Scientist: How does this nanobody sit on its target, a bacterial MoaD/ThiS family protein?

Target: MKVSVHAFANLRDYAPAGGGKFELALADGATVADLLTALRIPAAVEAVMLVNGRRADTATRLSSDDEVTLFPPMEGG

Starting nanobody, numbered sequentially: EVQLVESGGGLVQAGESLRLSCAASGSTSSIFMMGWYRQPPGKQREGVAAIYIHDYPMYAESVKGRFAISKANAKNTVYLQMNSLRPEDTAVYYCKVEDDDGSYWGQGTQVTVSS

Here is the predicted structure of the unmutated complex.
């Protein structure tokens, strides 16, 4: 299956072509955790994850043509 | 470059409300986050509320249920409705905007809540 990914801020560093928006091929039944692994995003990098505009977690299952959005959490200061 | 103009601060009594606004101008096409931070007296600056792409809001736990963030996309303006204010909400409130090039901060507006 394929999903669309839109990464912001420091999360753009993990995009394959250096742009923040790209498609990613995943195995059928893949989760957000599998997506993060495929992009080689380390566990230490905090990210808010949205799937189709709704808050997701690493266990959230993905479907073909889903839009995944990644951005850093609000800094506490 | 982005310029920010904040307004709406002031002195109020506990239990009252204020509405802050922050208008962004300049090169605003790649803004993905607009939000509010605050610095209480003698403390570090802390996040209060932010609105991200897809109109996704985030709130500090201490303000959930009392504060509401909203955005007027056509005006590149973010609002913070602050209800049920408490003395511990006293701080300088800063507008923050992030885009592809970095972060931009407003000048700060004082909010003082007296008991």
């Amino acid at each position: 299956m394929k999903v669309s990914v839109h990464a912001f801020a420091n999360l753009r560093d993990y995009a394959p072509a250096g742009g923040g928006k790209f498609e990613l091929a995943l195995a059928d039944g893949a989760t957000v955790a599998d997506l993060l692994t495929a992009l080689r995003i380390p566990a230490a990098v905090e990210a808010v994850m949205l799937v189709n505009g709704r808050r997701a977690d690493t266990a959230t299952r993905l479907s073909s043509d889903d839009e995944v959005t990644l951005f850093p959490p609000m800094e506490g200061g | 470059e982005v310029q920010l103009v904040e307004s709406g601060g002031g002195l109020v009594q506990a239990g009252e409300s204020l509405r802050l606004s922050c208008a962004a101008s300049g090169s605003t096409s790649s803004i993905f986050m607009m939000g509010w931070y605050r610095q209480p007296p003698g403390k570090q600056r802390e996040g209060v509320a932010a609105i991200y792409i897809h109109d996704y809001p985030m709130y500090a736990e201490s303000v959930k249920g009392r504060f509401a963030i909203s955005k007027a996309n056509a005006k590149n303006t973010v609002y913070l409705q602050m209800n049920s204010l408490r003395p511990e909400d006293t701080a300088v409130y800063y507008c923050k905007v992030e885009d592809d090039d970095g972060s931009y901060w407003g000048q700060g507006t004082q909010v003082t809540v007296s008991s």

Colleague: All structures and outcomes here are computed, not measured. CDR2 covers the target's strands: its Tyr52, Ile53, His54, Tyr56 and Met58 together meet target Phe8, Val48, Leu50, Thr69 and Phe71. In CDR1, Phe32 rests on target Phe8 and Ala9. In CDR3, Asp100 forms a salt bridge with the target's helical Arg12.

Scientist: His54 touches target Leu50 and Gly53 and hydrogen-bonds to Thr69. Tyr56 lies against target Leu50, Phe71 and Arg55, bonding to that arginine. Does H54G+Y56F improve complementarity?

Colleague: No, predicted binding worsens, and no reliable pose emerges. Both side chains lose their hydrogen-bonding groups, and either loss could matter.

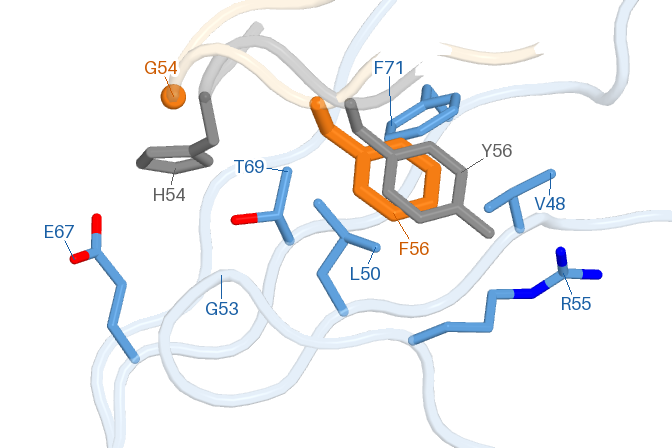
H54G+Y56F near target Leu50, Arg55 and Thr69, with old side chains gray, new ones orange and target residues blue. Throughout, dashed lines are the polar contacts of just the one model drawn; only those that persist from model to model count as bonds in the text.

Scientist: Tyr52 meets target Phe71 and hydrogen-bonds to the Met74 backbone. Can I order Y52R without worrying about losing binding?

Colleague: No, predicted binding drops. The pose is uncertain, but a charged chain may suit this nonpolar patch poorly.

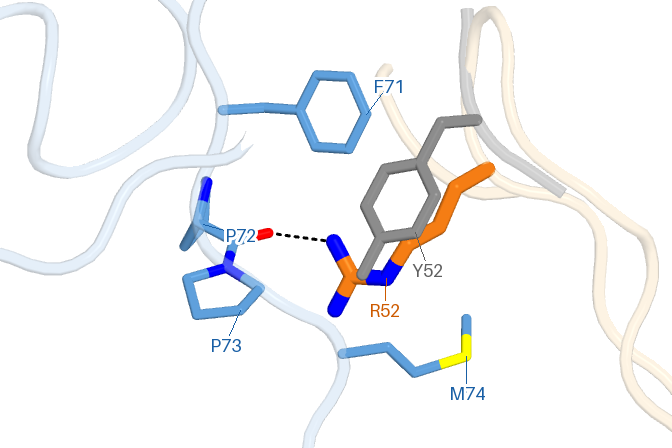
Y52R beside target Phe71 and Met74.

Scientist: Next to that tyrosine, Ile53 touches target Phe8, while Gly102 in CDR3 has no lasting contact. Might Y52V+I53P+G102T bind more poorly?

Colleague: No, it should bind better, and it becomes the parent sequence. Val52 keeps target Phe71, Pro53 reaches Phe8, Thr69 and Phe71, and Thr102 stays uninvolved. Asp101 gains a salt bridge to target Arg12, although the bonds to Met74 and Arg55 go. Proline's wider contact may help, but this round cannot separate the changes.

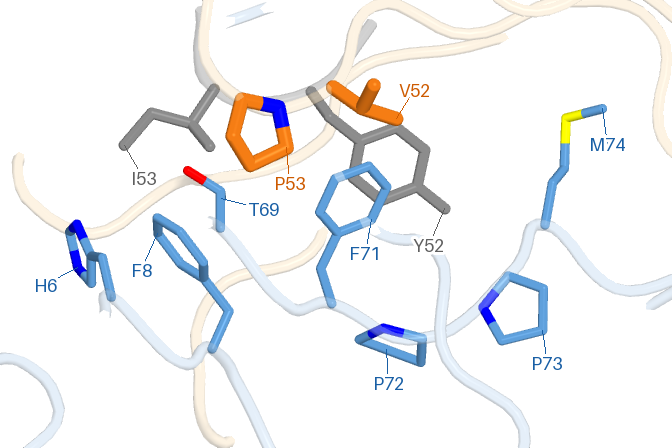
Y52V and I53P beside target Phe8, Thr69 and Phe71.

Scientist: Asp100 now nestles against target Ala9 and Arg12, hydrogen-bonding to both and pairing with the arginine's charge. Is D100F a stronger binder?

Colleague: No, it's predicted to be much weaker, with no dependable pose. Phenylalanine adds bulk and cannot replace the carboxylate's polar bonds.

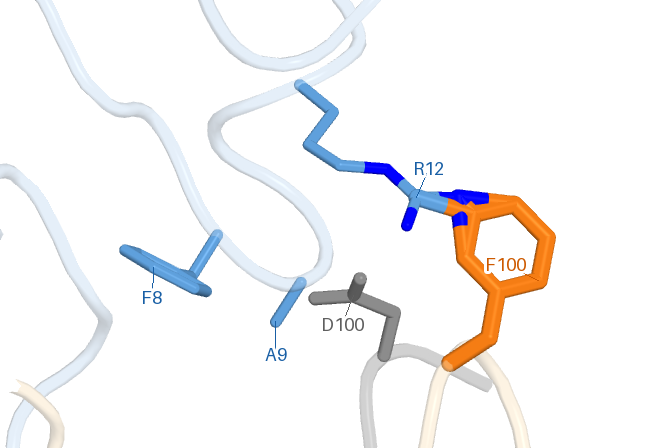
D100F near target Ala9 and Arg12.

Scientist: Asp100 and Asp101 both pair with target Arg12. Would D100E+D101E lose grip?

Colleague: Yes, its modelled grip loosens. Glu100 keeps the salt bridge but loses target Ala9, and Glu101 makes no stable contact. The longer chains probably misplace their charges.

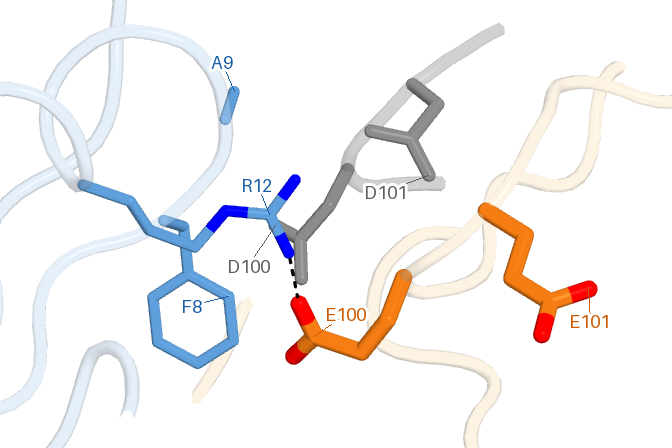
D100E+D101E near target Ala9 and Arg12.

Scientist: Pro53 touches target Phe8, Thr69 and Phe71. Does P53I improve the fit?

Colleague: No, predicted binding worsens. Isoleucine misses target Phe71, and Asp100 no longer rests against Arg12, though Met58 gains target Met74. Proline itself therefore helps, perhaps by shaping the loop to fit between the phenylalanines.

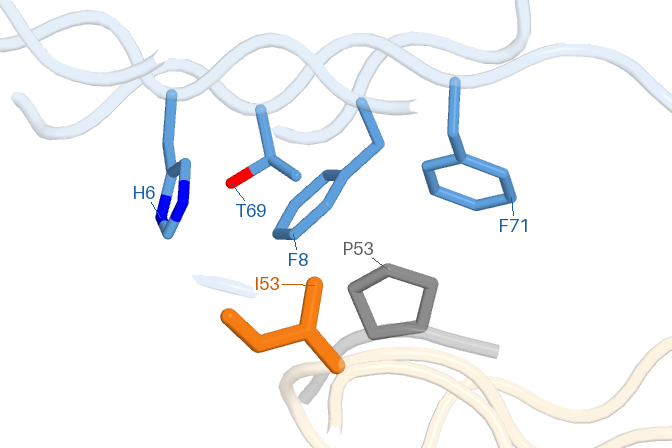
P53I beside target Phe8, Thr69 and Phe71.

Scientist: Phe32 covers target Phe8, Ala9, Phe71 and Pro72, and Val52 and Pro53 also meet Phe71. Can I safely order F32L+V52I+P53W?

Colleague: No, binding is expected to drop. No trustworthy pose shows why, although tryptophan may crowd the space proline fills.

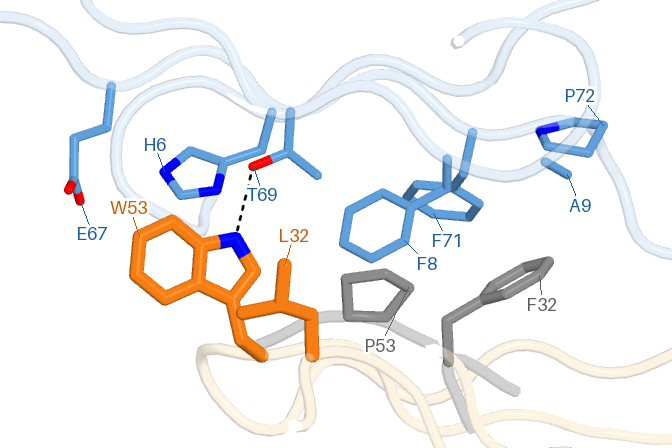
F32L and P53W near target Phe8, Phe71 and Pro72.

Scientist: Take Phe32 and Pro53 on that aromatic patch again, plus Asp101, which pairs with target Arg12. Might F32L+P53A+D101T bind more poorly?

Colleague: Yes, poorer binding is expected. The nanobody shifts: Leu32 keeps only target Phe8, Ala53 grazes Leu50 and Thr69, and Thr101 bonds to Arg12 through its own backbone. His54 trades target Thr69 for Glu67. The smaller side chains probably leave the patch underfilled.

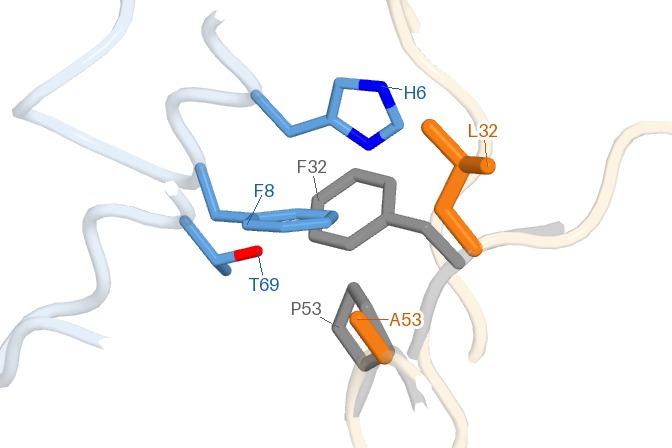
F32L and P53A near target Phe8 and Thr69, with the old binder laid onto the new pose.

Scientist: With Phe32 on the patch and Asp101 at target Arg12, is F32Y+D101Y a stronger binder?

Colleague: Yes, it's predicted to be stronger and becomes the parent sequence. Tyr32 preserves phenylalanine's contacts. Tyr101 lies against target Arg12 and hydrogen-bonds to it, while Asp100 loses its backbone bond there. A ring can cover arginine's flat face, which may repay the lost salt bridge, but neither change appears alone.

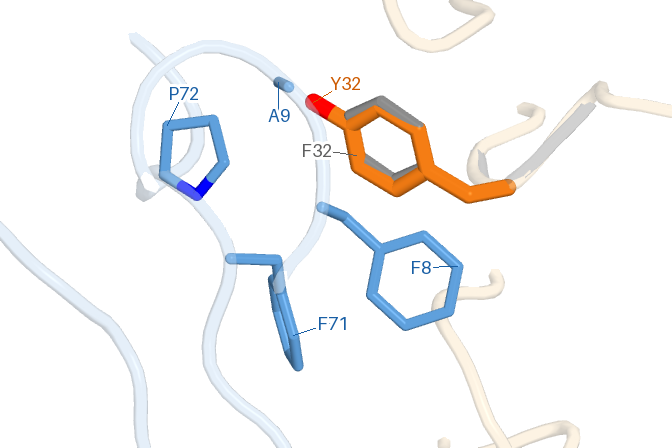
F32Y beside target Phe8, Ala9, Phe71 and Pro72.

Scientist: So Tyr32 and Pro53 share target Phe8 and Phe71, and Tyr101 holds Arg12. Would Y32D+P53V+Y101L lose grip?

Colleague: Yes, its predicted grip loosens sharply, leaving no credible pose. Burying aspartate against the target's rings could be costly, and so could the other changes.

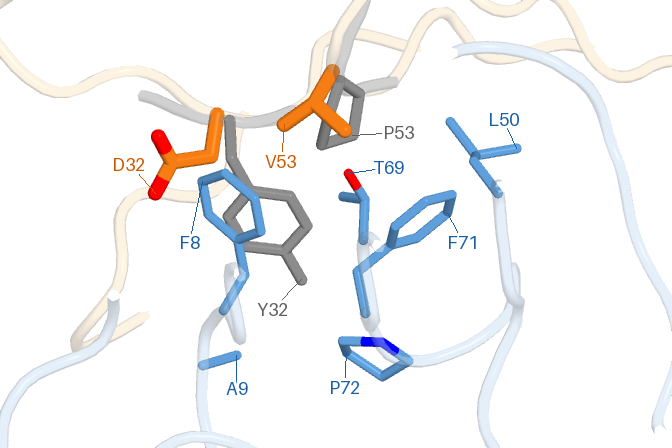
Y32D and P53V near target Phe8 and Phe71, with the variant laid onto the earlier pose.

Scientist: Val52 touches target Phe71, Asp100 holds Ala9 and Arg12, and Tyr101 also meets Arg12. Does V52L+D100G+Y101D improve complementarity?

Colleague: No, predicted binding is far worse. Leu52 adds target Leu50, but the pose moves. Gly100 bonds to the target's Gly20 backbone, and Asp101 reaches Arg12 only through its own backbone. An acid one position along apparently fails to restore the salt bridge here.

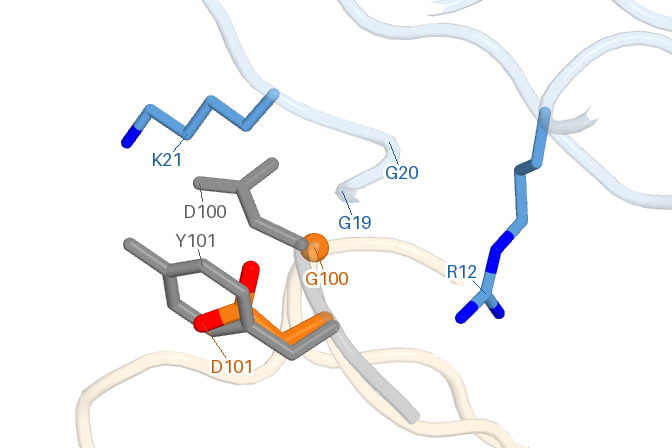
D100G and Y101D near target Arg12 and Gly20, with the old binder laid onto the new pose.

Scientist: Asp100 bonds to the target's Ala9 backbone and Arg12 side chain. Can I order D100E alone without losing binding?

Colleague: No, the prediction is a drop. Glu100 makes just a backbone bond to target Arg12, and the nanobody shifts, pulling Tyr32 off target Ala9 and His54 off Leu50. The charge is unchanged, so length seems to matter.

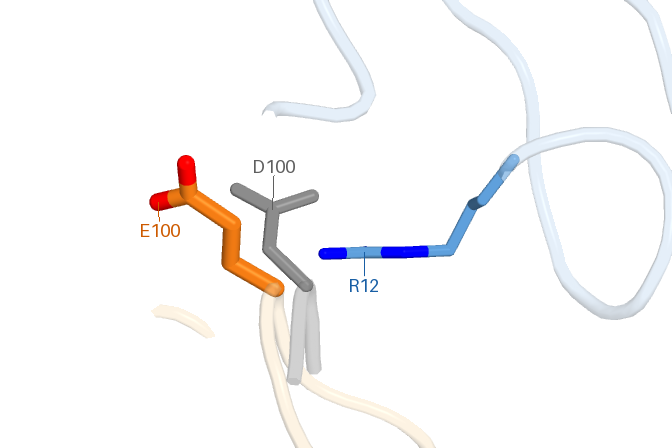
D100E beside target Arg12, with the old binder laid onto the new pose.

Scientist: Tyr56 rests on target Leu50 and Arg55, while Asp100 and Tyr101 engage Arg12. Might Y56R+D100Y+Y101K bind more poorly?

Colleague: Yes, much poorer binding is expected. Arg56 keeps target Leu50 but sits close to Arg55, Tyr100 touches Arg12 without a salt bridge, and Lys101 finds no steady partner. Removing an acid and adding positive charges near target arginines probably both hurt.

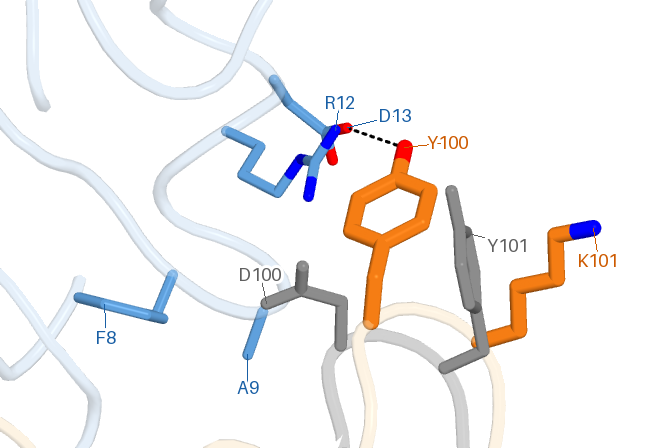
D100Y and Y101K near target Ala9, Arg12 and Asp13.

Scientist: Val52 touches only target Phe71. Is V52Y a stronger binder?

Colleague: Yes, far stronger by prediction, making it the parent sequence. Tyrosine spans target Phe71 and Met74 and regains the Met74 backbone bond, which valine cannot make. Tyr56 again bonds to target Arg55, and Met58 meets Val48. This suggests that the earlier gain with Y52V+I53P+G102T came despite the valine.

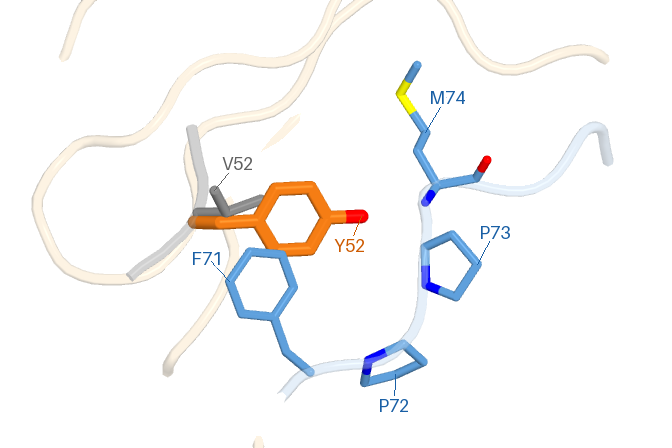
V52Y beside target Phe71 and Met74.

Scientist: Tyr59 in CDR2 only brushes target Met74. Would Y59H lose grip?

Colleague: No, its predicted grip stays about the same, and the parent sequence keeps tyrosine. Histidine brushes that methionine just as lightly, so little seems at stake.

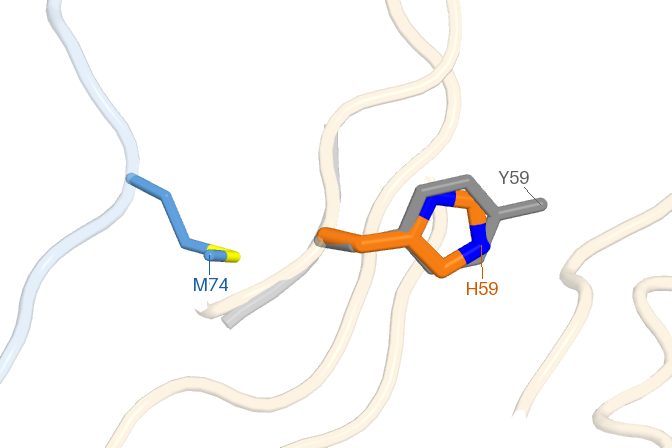
Y59H near target Met74.

Scientist: Tyr56 lies on target Leu50 and Arg55 and hydrogen-bonds to the arginine. Does Y56A improve the fit?

Colleague: No, predicted binding worsens greatly. Alanine scarcely reaches target Leu50 and loses Arg55, probably because it is too short to cover either.

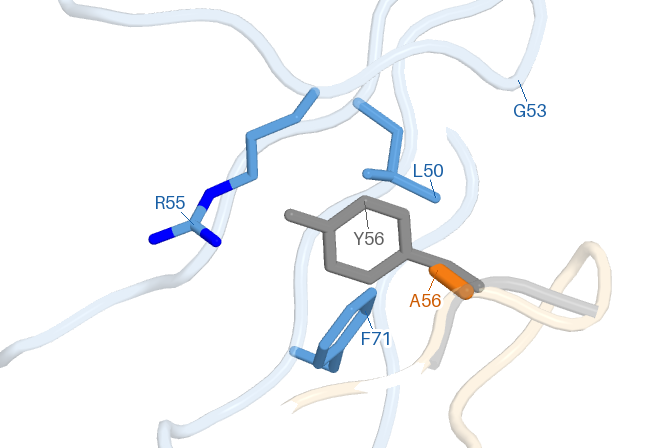
Y56A near target Leu50 and Arg55.

Scientist: Which design comes out best overall?

Colleague: The one carrying F32Y+I53P+D101Y+G102T, with Tyr52 restored. It has a confidently modelled interface and is predicted to bind far better than the start.

Final nanobody: EVQLVESGGGLVQAGESLRLSCAASGSTSSIYMMGWYRQPPGKQREGVAAIYPHDYPMYAESVKGRFAISKANAKNTVYLQMNSLRPEDTAVYYCKVEDDYTSYWGQGTQVTVSS

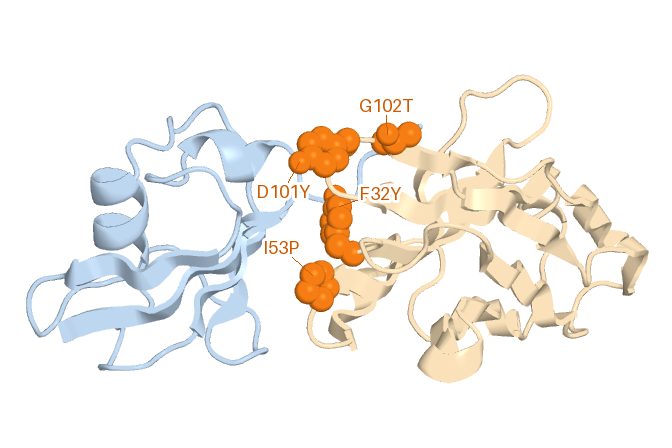
The final complex, with the target pale blue, the binder pale orange and side chains that differ from the start as orange spheres.

Scientist: What does this target want from a binder?

Colleague: The predictions favor covering target Phe8 and Phe71 with an aromatic at binder position 32, proline at 53 and a tyrosine at 52 that reaches the target's Met74 backbone. They favor Tyr56 across target Leu50 and Arg55, and the short Asp100 between target Ala9 and Arg12. His54 at target Thr69 and Tyr101 at Arg12 look useful, though neither is changed alone, while binder position 59 tolerates histidine. The predictions argue against lengthening or removing the acid at 100, shrinking Tyr52 or Tyr56, and, less directly, placing charge on the aromatic patch or positive side chains near the target's arginines.